Mutating a nanobody against an Activator of Hsp90 ATPase homologue 1/2-like C-terminal domain-containing protein

Target sequence: MNAPAVIHLEHRYSAPPSAVWRALTDPELHARWWAPGDVRAVVGHRFELDMGPWGKQACEVLAVEAERLLSYRFAIGKLDTIITWRLTPEGAGTLLTLTHEGFNLDSASGKSAFEGMKPGWPKVLERLGTTL

Starting nanobody, numbered sequentially rather than by an antibody scheme: EVQLVESGGGLVQPGGSLTLSCAASGFTSGIIATAWYRQAPGKKRELVAGIGRLFLGEYADSVKGRFTISRDNAKNSVYLQMNSLRAEDTAVYYCAAWAPSPRDRYTLVTYWGQGTLVTVSS

Folding the sequences together gives this model.
């Protein structure tokens, strides 16, 4: 078996969890730091994220705990991964934990996505901070 | 009204260098991402390098260490510096840009330039 195909990152923001949650769940704010799409904090909600060169990626919300947890399937039928966002209060700020898992490293597309997204996620999380 | 204009293509010897430019105009909502693609004869158009908030990997493996993408916001331009050129780099190079759709806030519109030819030959 190859090494685990999981991307796990932590990022700290000075903004409270409610502000970070809005950036994750308000489509207008979400589009300012990542991909446009009709993201909503509703279990079972299906939406697409427009990833530009990688096209529109189908997603489905799996779990929601207001201001604490958002998880959704990402790139259904293509990559079939799961993205999980967790927010933990830290003083007046927030610790954000990103877990992106389920990449199939045995496929060319899965391996390519993993290799591209692993170094890319820290840059996206830095942009998220600019919206707060 | 929206335009992407590539320039800087030409004939160059193997091992040589070339800088491609892509000048953007007419975008009302701003550009979220820009990329260079190339298409060699008989092959599909392929991503070479990208810059912006959507790219989670900036370079194709075949060009890493040799090509550099950069942006000059004041000139509304994106550049591709190509070093250590090889015959396999011969292709028409296209600039592409993604910007928000004026009709659908959840969708990007893709804009393409007309292309600039790069020939690497002795």
């Amino acid at each position: 078996m190859n090494a685990p195909a999981v991307i796990h990152l932590e990022h700290r923001y000075s903004a409270p969890p409610s502000a970070v949650w809005r950036a994750l769940t308000d489509p207008e704010l979400h589009a300012r730091w990542w991909a446009p799409g009709d993201v909503r904090a509703v279990v079972g909600h299906r939406f697409e994220l427009d990833m530009g060169p990688w096209g529109k990626q189908a997603c489905e919300v799996l779990a929601v705990e207001a201001e604490r947890l958002l998880s959704y399937r990402f790139a259904i039928g293509k990559l079939d991964t799961i993205i999980t966002w967790r927010l933990t209060p830290e003083g007046a700020g927030t610790l954000l934990t990103l877990t992106h898992e389920g990449f199939n490293l045995d496929s060319a597309s899965g391996k390519s996505a993993f290799e591209g997204m692993k170094p890319g996620w820290p840059k996206v999380l830095e942009r998220l901070g600019t919206t707060l | 009204e929206v335009q992407l204009v590539e320039s800087g293509g030409g004939l160059v010897q193997p091992g040589g260098s070339l800088t491609l430019s892509c000048a953007a105009s007419g975008f009302t909502s701003g550009i979220i991402a820009t990329a260079w693609y190339r298409q060699a004869p008989g092959k599909k158009r392929e991503l070479v390098a990208g810059i912006g908030r959507l790219f989670l990997g900036e370079y194709a493996d075949s060009v890493k260490g040799r090509f550099t993408i950069s942006r000059d916001n004041a000139k509304n331009s994106v550049y591709l510096q190509m070093n250590s050129l090889r015959a396999e780099d011969t292709a028409v190079y296209y600039c592409a840009a993604w910007a928000p759709s004026p009709r659908d806030r959840y969708t990007l519109v893709t804009y393409w330039g007309q292309g600039t030819l790069v020939t690497v030959s002795s």

All structures and binding effects here are computed, and only experiments could confirm them.

1. With the R105Y variant, the prediction is much weaker binding than the starting design, our first reference. R105, in the binder's CDR3 loop, only grazes target P36, yet the tyrosine variant cannot be placed on the target with confidence. So faint a contact does not explain the loss. R105 stays.

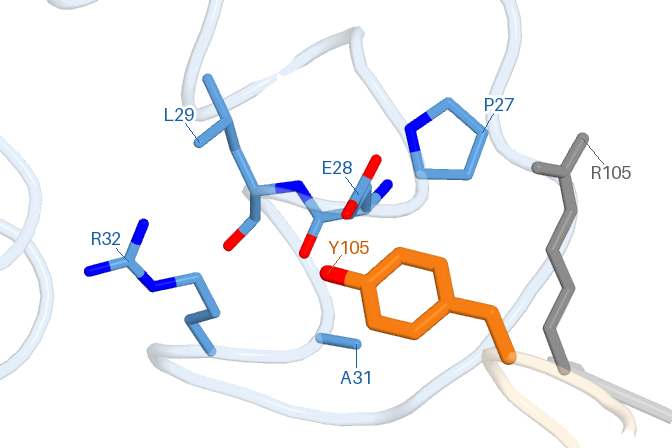
R105Y overlaid on the earlier pose, with the old side chain gray, the new one orange and target P27, E28, L29, A31 and R32 blue. Each close-up shows one of several predicted models, with close polar atoms joined by dashes; only those that persist from model to model count as bonds in the text.

2. If Y106G+T107V is introduced into CDR3, binding is predicted to weaken. Binder Y106 lies against target P27, G37 and D38 and hydrogen-bonds to D38, while binder T107 hydrogen-bonds to target K56. Glycine and valine lack the hydroxyl groups for these bonds, and both bonds disappear. The pose also shifts, breaking the salt bridge from binder E58 to target K123. Either mutation could be responsible, and neither is kept.

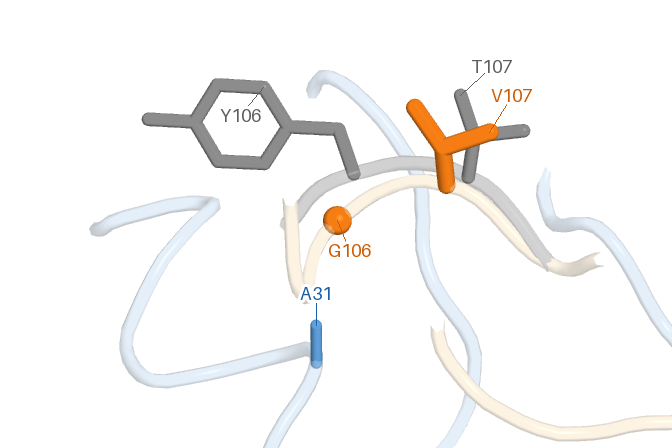
Y106G+T107V near target A31, with the old binder overlaid on the new pose.

3. Y106K in the binder is expected to raise affinity greatly. The lysine gives up the tyrosine's contacts and only brushes target P36, but the binder settles differently. Its A33 and A35 now meet target P53, and its L54 trades target A35 for W34, while its F55 and L56 leave target P53 and M117, respectively. The gain may come from this new seating, since the lysine's own contacts do not explain it. Y106K becomes the reference.

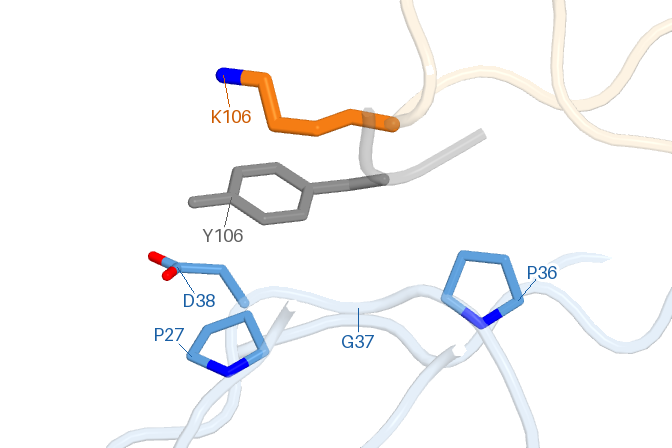
Y106K with target P27, P36, G37 and D38.

4. For variant A33L+G52D, predicted affinity falls far below the reference. Binder A33, in CDR1, rests on target P53, and binder G52, in CDR2, just reaches target W54. No reliable pose emerges for the variant. Larger side chains may crowd this patch, or aspartate may be costly to bury, but the trial cannot separate these effects. Both mutations are dropped.

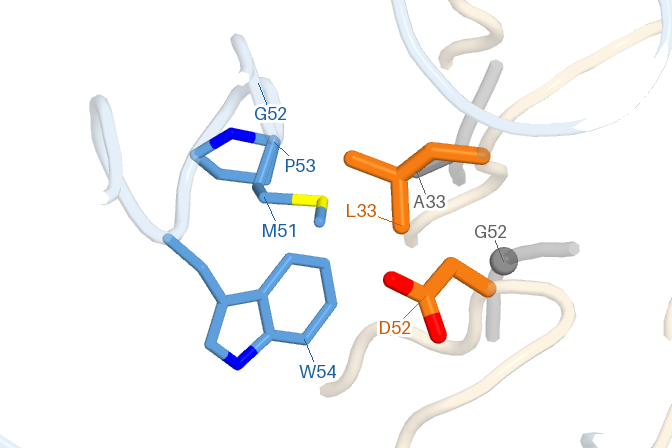
A33L+G52D with target M51, G52, P53 and W54.

5. L54Y seems, in the prediction, to diminish affinity sharply. This CDR2 leucine nestles among target W34, M117, G120, W121 and V124, whereas tyrosine only skims G120 and V124. The largely nonpolar pocket probably suits a compact, branched side chain better than a long ring with a polar tip. L54 is retained.

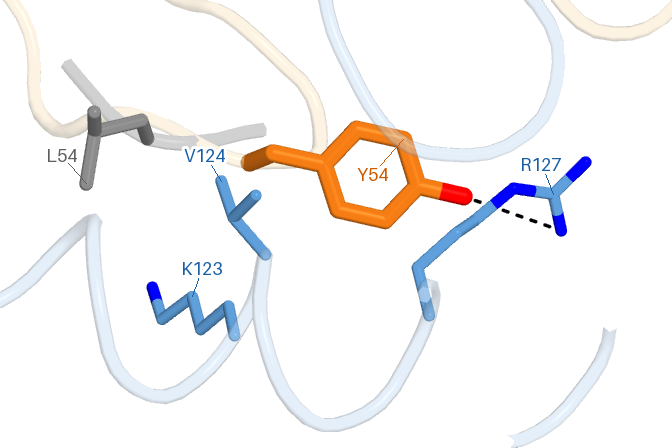
L54Y near target K123, V124 and R127, with the old binder overlaid on the new pose.

6. Carrying R53Y, the binder is predicted to bind far worse than the reference. R53, in CDR2, hydrogen-bonds to the backbone of target A31 and W34, although it sits near the like charge of target R127. Tyrosine removes that repulsion and even hydrogen-bonds to R127, but loses both backbone bonds. Those bonds appear to be worth more than the relief of charge, and R53 stays.

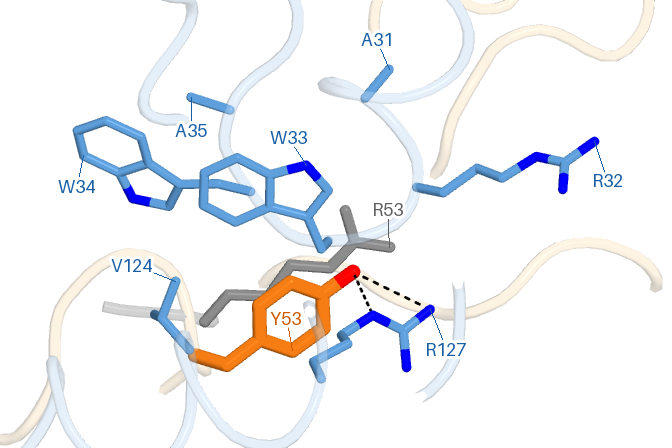
R53Y with target A31, W33, W34 and R127 among the surrounding residues.

7. With the CDR2 variant G52D+L56M, the prediction is weaker binding. Binder D52 gains a hydrogen bond to target W54. Binder M56 keeps the leucine's contacts with target P119, G120 and K123 and adds a backbone hydrogen bond to target G116. These gains do not explain the decline, though stripping water from aspartate is a possible hidden cost. The reference is unchanged.

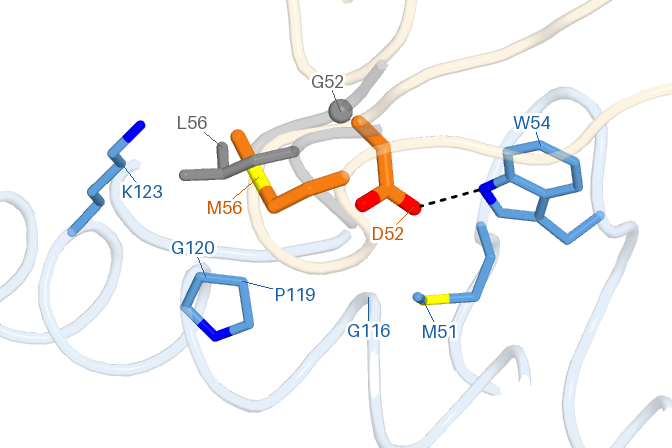
G52D+L56M with target M51, W54, G116, P119, G120 and K123.

8. If W98Y+L108S is introduced into CDR3, binding is predicted to improve. Binder Y98 covers target G52 and P53, as tryptophan does. At binder position 108, leucine's packing against target P36 and D50 gives way to hydrogen bonds to D50 from both the serine's backbone and its side chain. A small hydroxyl donor is a natural partner for a carboxylate, although neither mutation is tested alone. Binder L47, P100 and R105 also gain contacts with target P53, P36 and E28, respectively. Both mutations join Y106K in the reference.

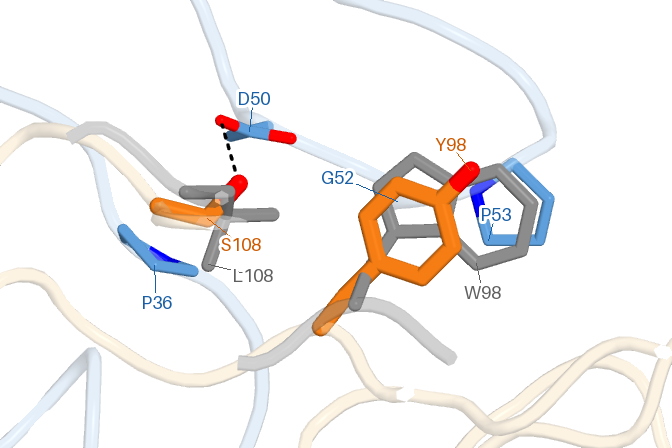
W98Y+L108S with target P36, D50, G52 and P53.

9. For variant K106E+T107I, computed affinity drops steeply. In the current reference, binder K106 lies along target P27, G37 and D38 and forms a salt bridge with D38, despite target R40 nearby. Binder T107 makes only glancing contacts. Neither replacement holds a lasting contact, and binder S108 loses its backbone bond to target D50. Repulsion between glutamate and target D38 is a plausible cause, though isoleucine may contribute. The pair is discarded.

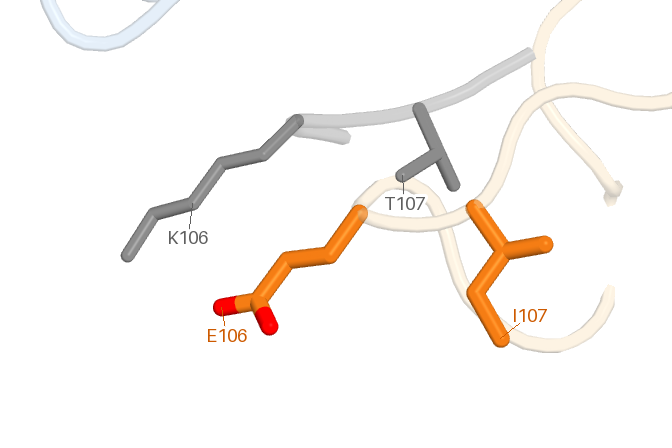
K106E+T107I with the old binder overlaid on the new pose and no target residue near enough to draw.

10. P100A in the binder is expected to leave affinity about the same. This CDR3 proline sits against target A31 and P36, which alanine touches only lightly. Meanwhile, contact with target P27 passes from binder K106 to R105. The proline's packing therefore looks dispensable, but without a clear gain the reference keeps P100.

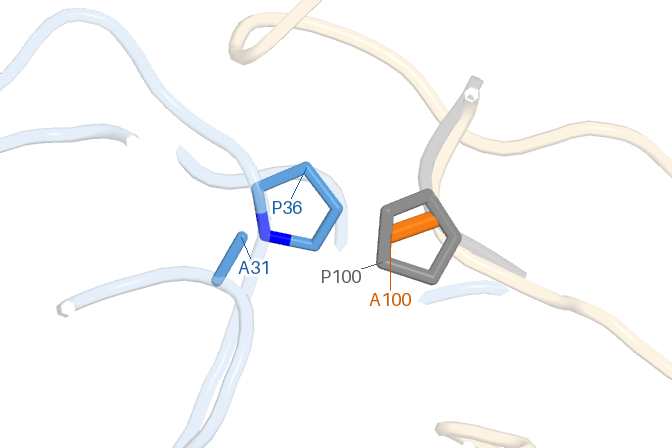
P100A with target A31 and P36.

11. L56D+Y98L seems to cut predicted affinity severely. Binder D56 forms a salt bridge with target K123 in place of leucine's packing against G120 and K123. Binder L98 contacts target D50 and G52 but no longer P53, and binder A33 loses target W54. The exposed ends of a salt bridge are already well served by water, so the new pairing may not repay the lost packing. Neither mutation can be blamed alone, and neither is kept.

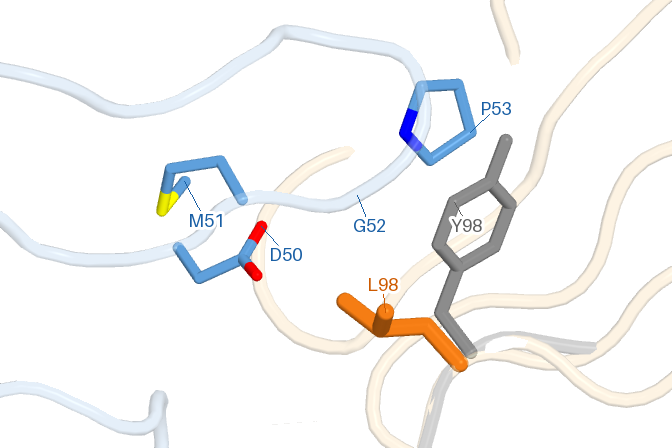
Y98L with target D50, M51, G52 and P53.

12. Carrying G52I+Y98H, the binder is modelled as binding much more weakly than the reference. Binder H98 preserves the contacts with target G52 and P53, and binder I52 adds packing against target M51, P53 and W54. However, binder A33, L54 and F55 lose target W54, G120 and M51, respectively. Isoleucine may displace its neighbours, though the more polar histidine could also matter. The reference stands.

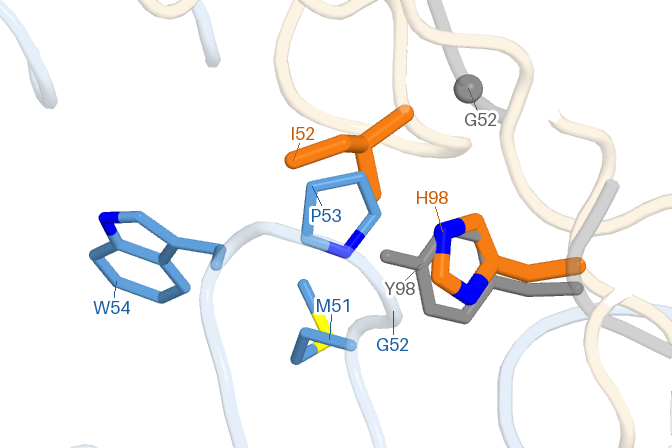
G52I+Y98H with target M51, G52, P53 and W54.

13. With the Y98R+S108I variant, the prediction is a large loss of binding. Binder R98 makes a salt bridge with target D50 but leaves target P53. Binder I108 touches target P36 and forfeits the serine's hydrogen bonds to D50. The new charge pair apparently cannot make up for losing the ring and the hydroxyl together, so Y98 and S108 remain.

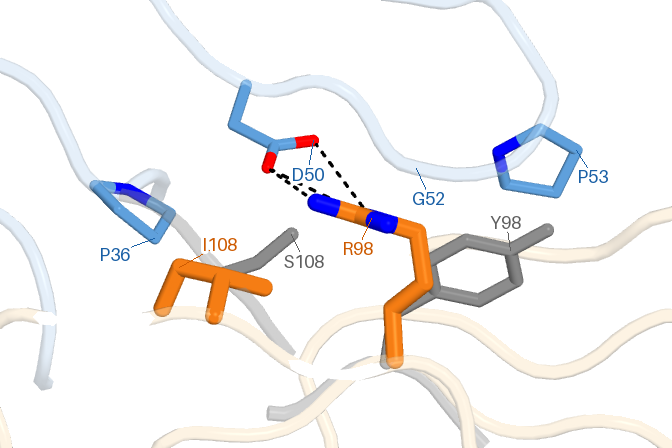
Y98R+S108I with target P36, D50, G52 and P53.

14. If G50I+R53L is introduced into CDR2, binding is predicted to weaken greatly. Binder I50 presses on target P53 and W54, where glycine hardly reaches W54, but binder A35 and L47 lose P53. Binder L53 stays against target W34 and R127 without arginine's hydrogen bonds to the target backbone. This echoes R53Y, although crowding by isoleucine may add to the cost. Neither mutation is carried forward.

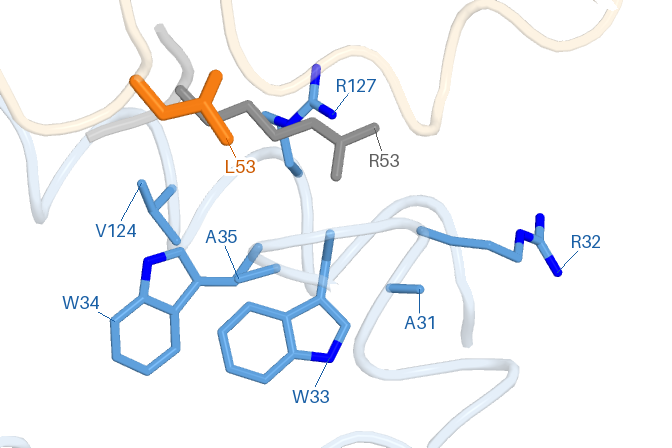
R53L with target A31, W33, W34 and R127 among the surrounding residues.

15. Y98F in the binder is expected to leave affinity essentially intact. Phenylalanine lies over target G52 and P53 just as tyrosine does, suggesting that the ring does the work and the hydroxyl adds little. The reference keeps Y98.

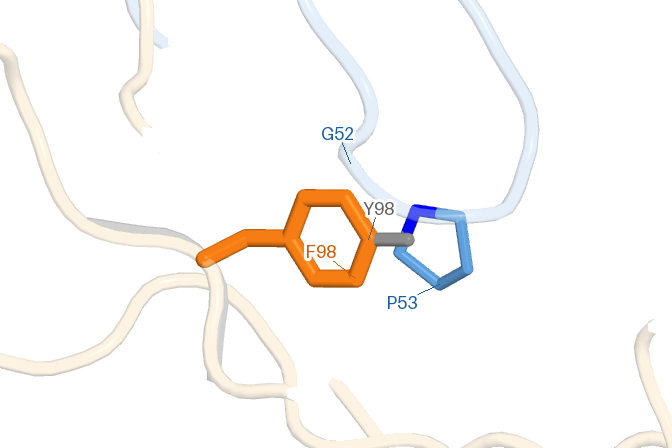
Y98F with target G52 and P53.

The best design overall is W98Y+Y106K+L108S, which has a confidently modelled interface and is predicted to bind far better than the start.

Final sequence: EVQLVESGGGLVQPGGSLTLSCAASGFTSGIIATAWYRQAPGKKRELVAGIGRLFLGEYADSVKGRFTISRDNAKNSVYLQMNSLRAEDTAVYYCAAYAPSPRDRKTSVTYWGQGTLVTVSS

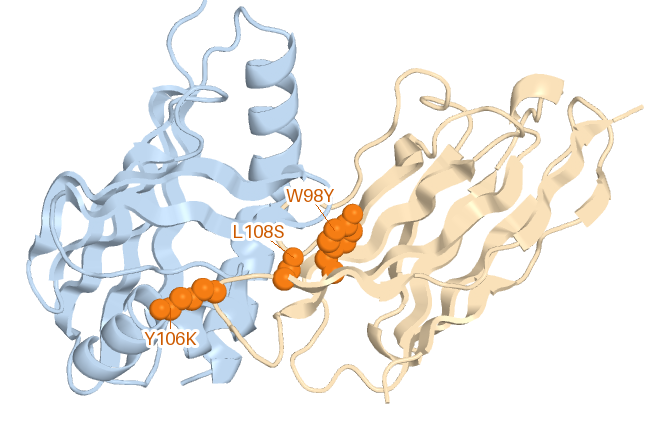
The final complex, with the target pale blue, the binder pale orange and the side chains that differ from the start as orange spheres.

Against this target, the predictions favor a CDR2 with arginine at 53 to bond to the backbone of target A31 and W34, and leucine at 54 to fill the pocket around target W34, M117 and W121. Nonpolar binder F55 and L56 extend that packing, while binder A33, A35 and L47 gather around target P53. In CDR3, they favor tyrosine or phenylalanine at 98 over target G52 and P53, lysine at 106 near target D38, and a small hydrogen-bond donor such as serine at 108 facing target D50. Binder position 100 accepts proline or alanine.

The predictions disfavor tyrosine at binder positions 53, 54 and 105. Less certainly, because the evidence comes from paired mutations, they also disfavor added bulk at binder positions 33, 50 and 52, acidic side chains at 52, 56 and 106, and leucine, histidine or arginine at 98. An extra salt bridge or hydrogen bond repeatedly fails to improve predicted binding when existing contacts are lost along the way.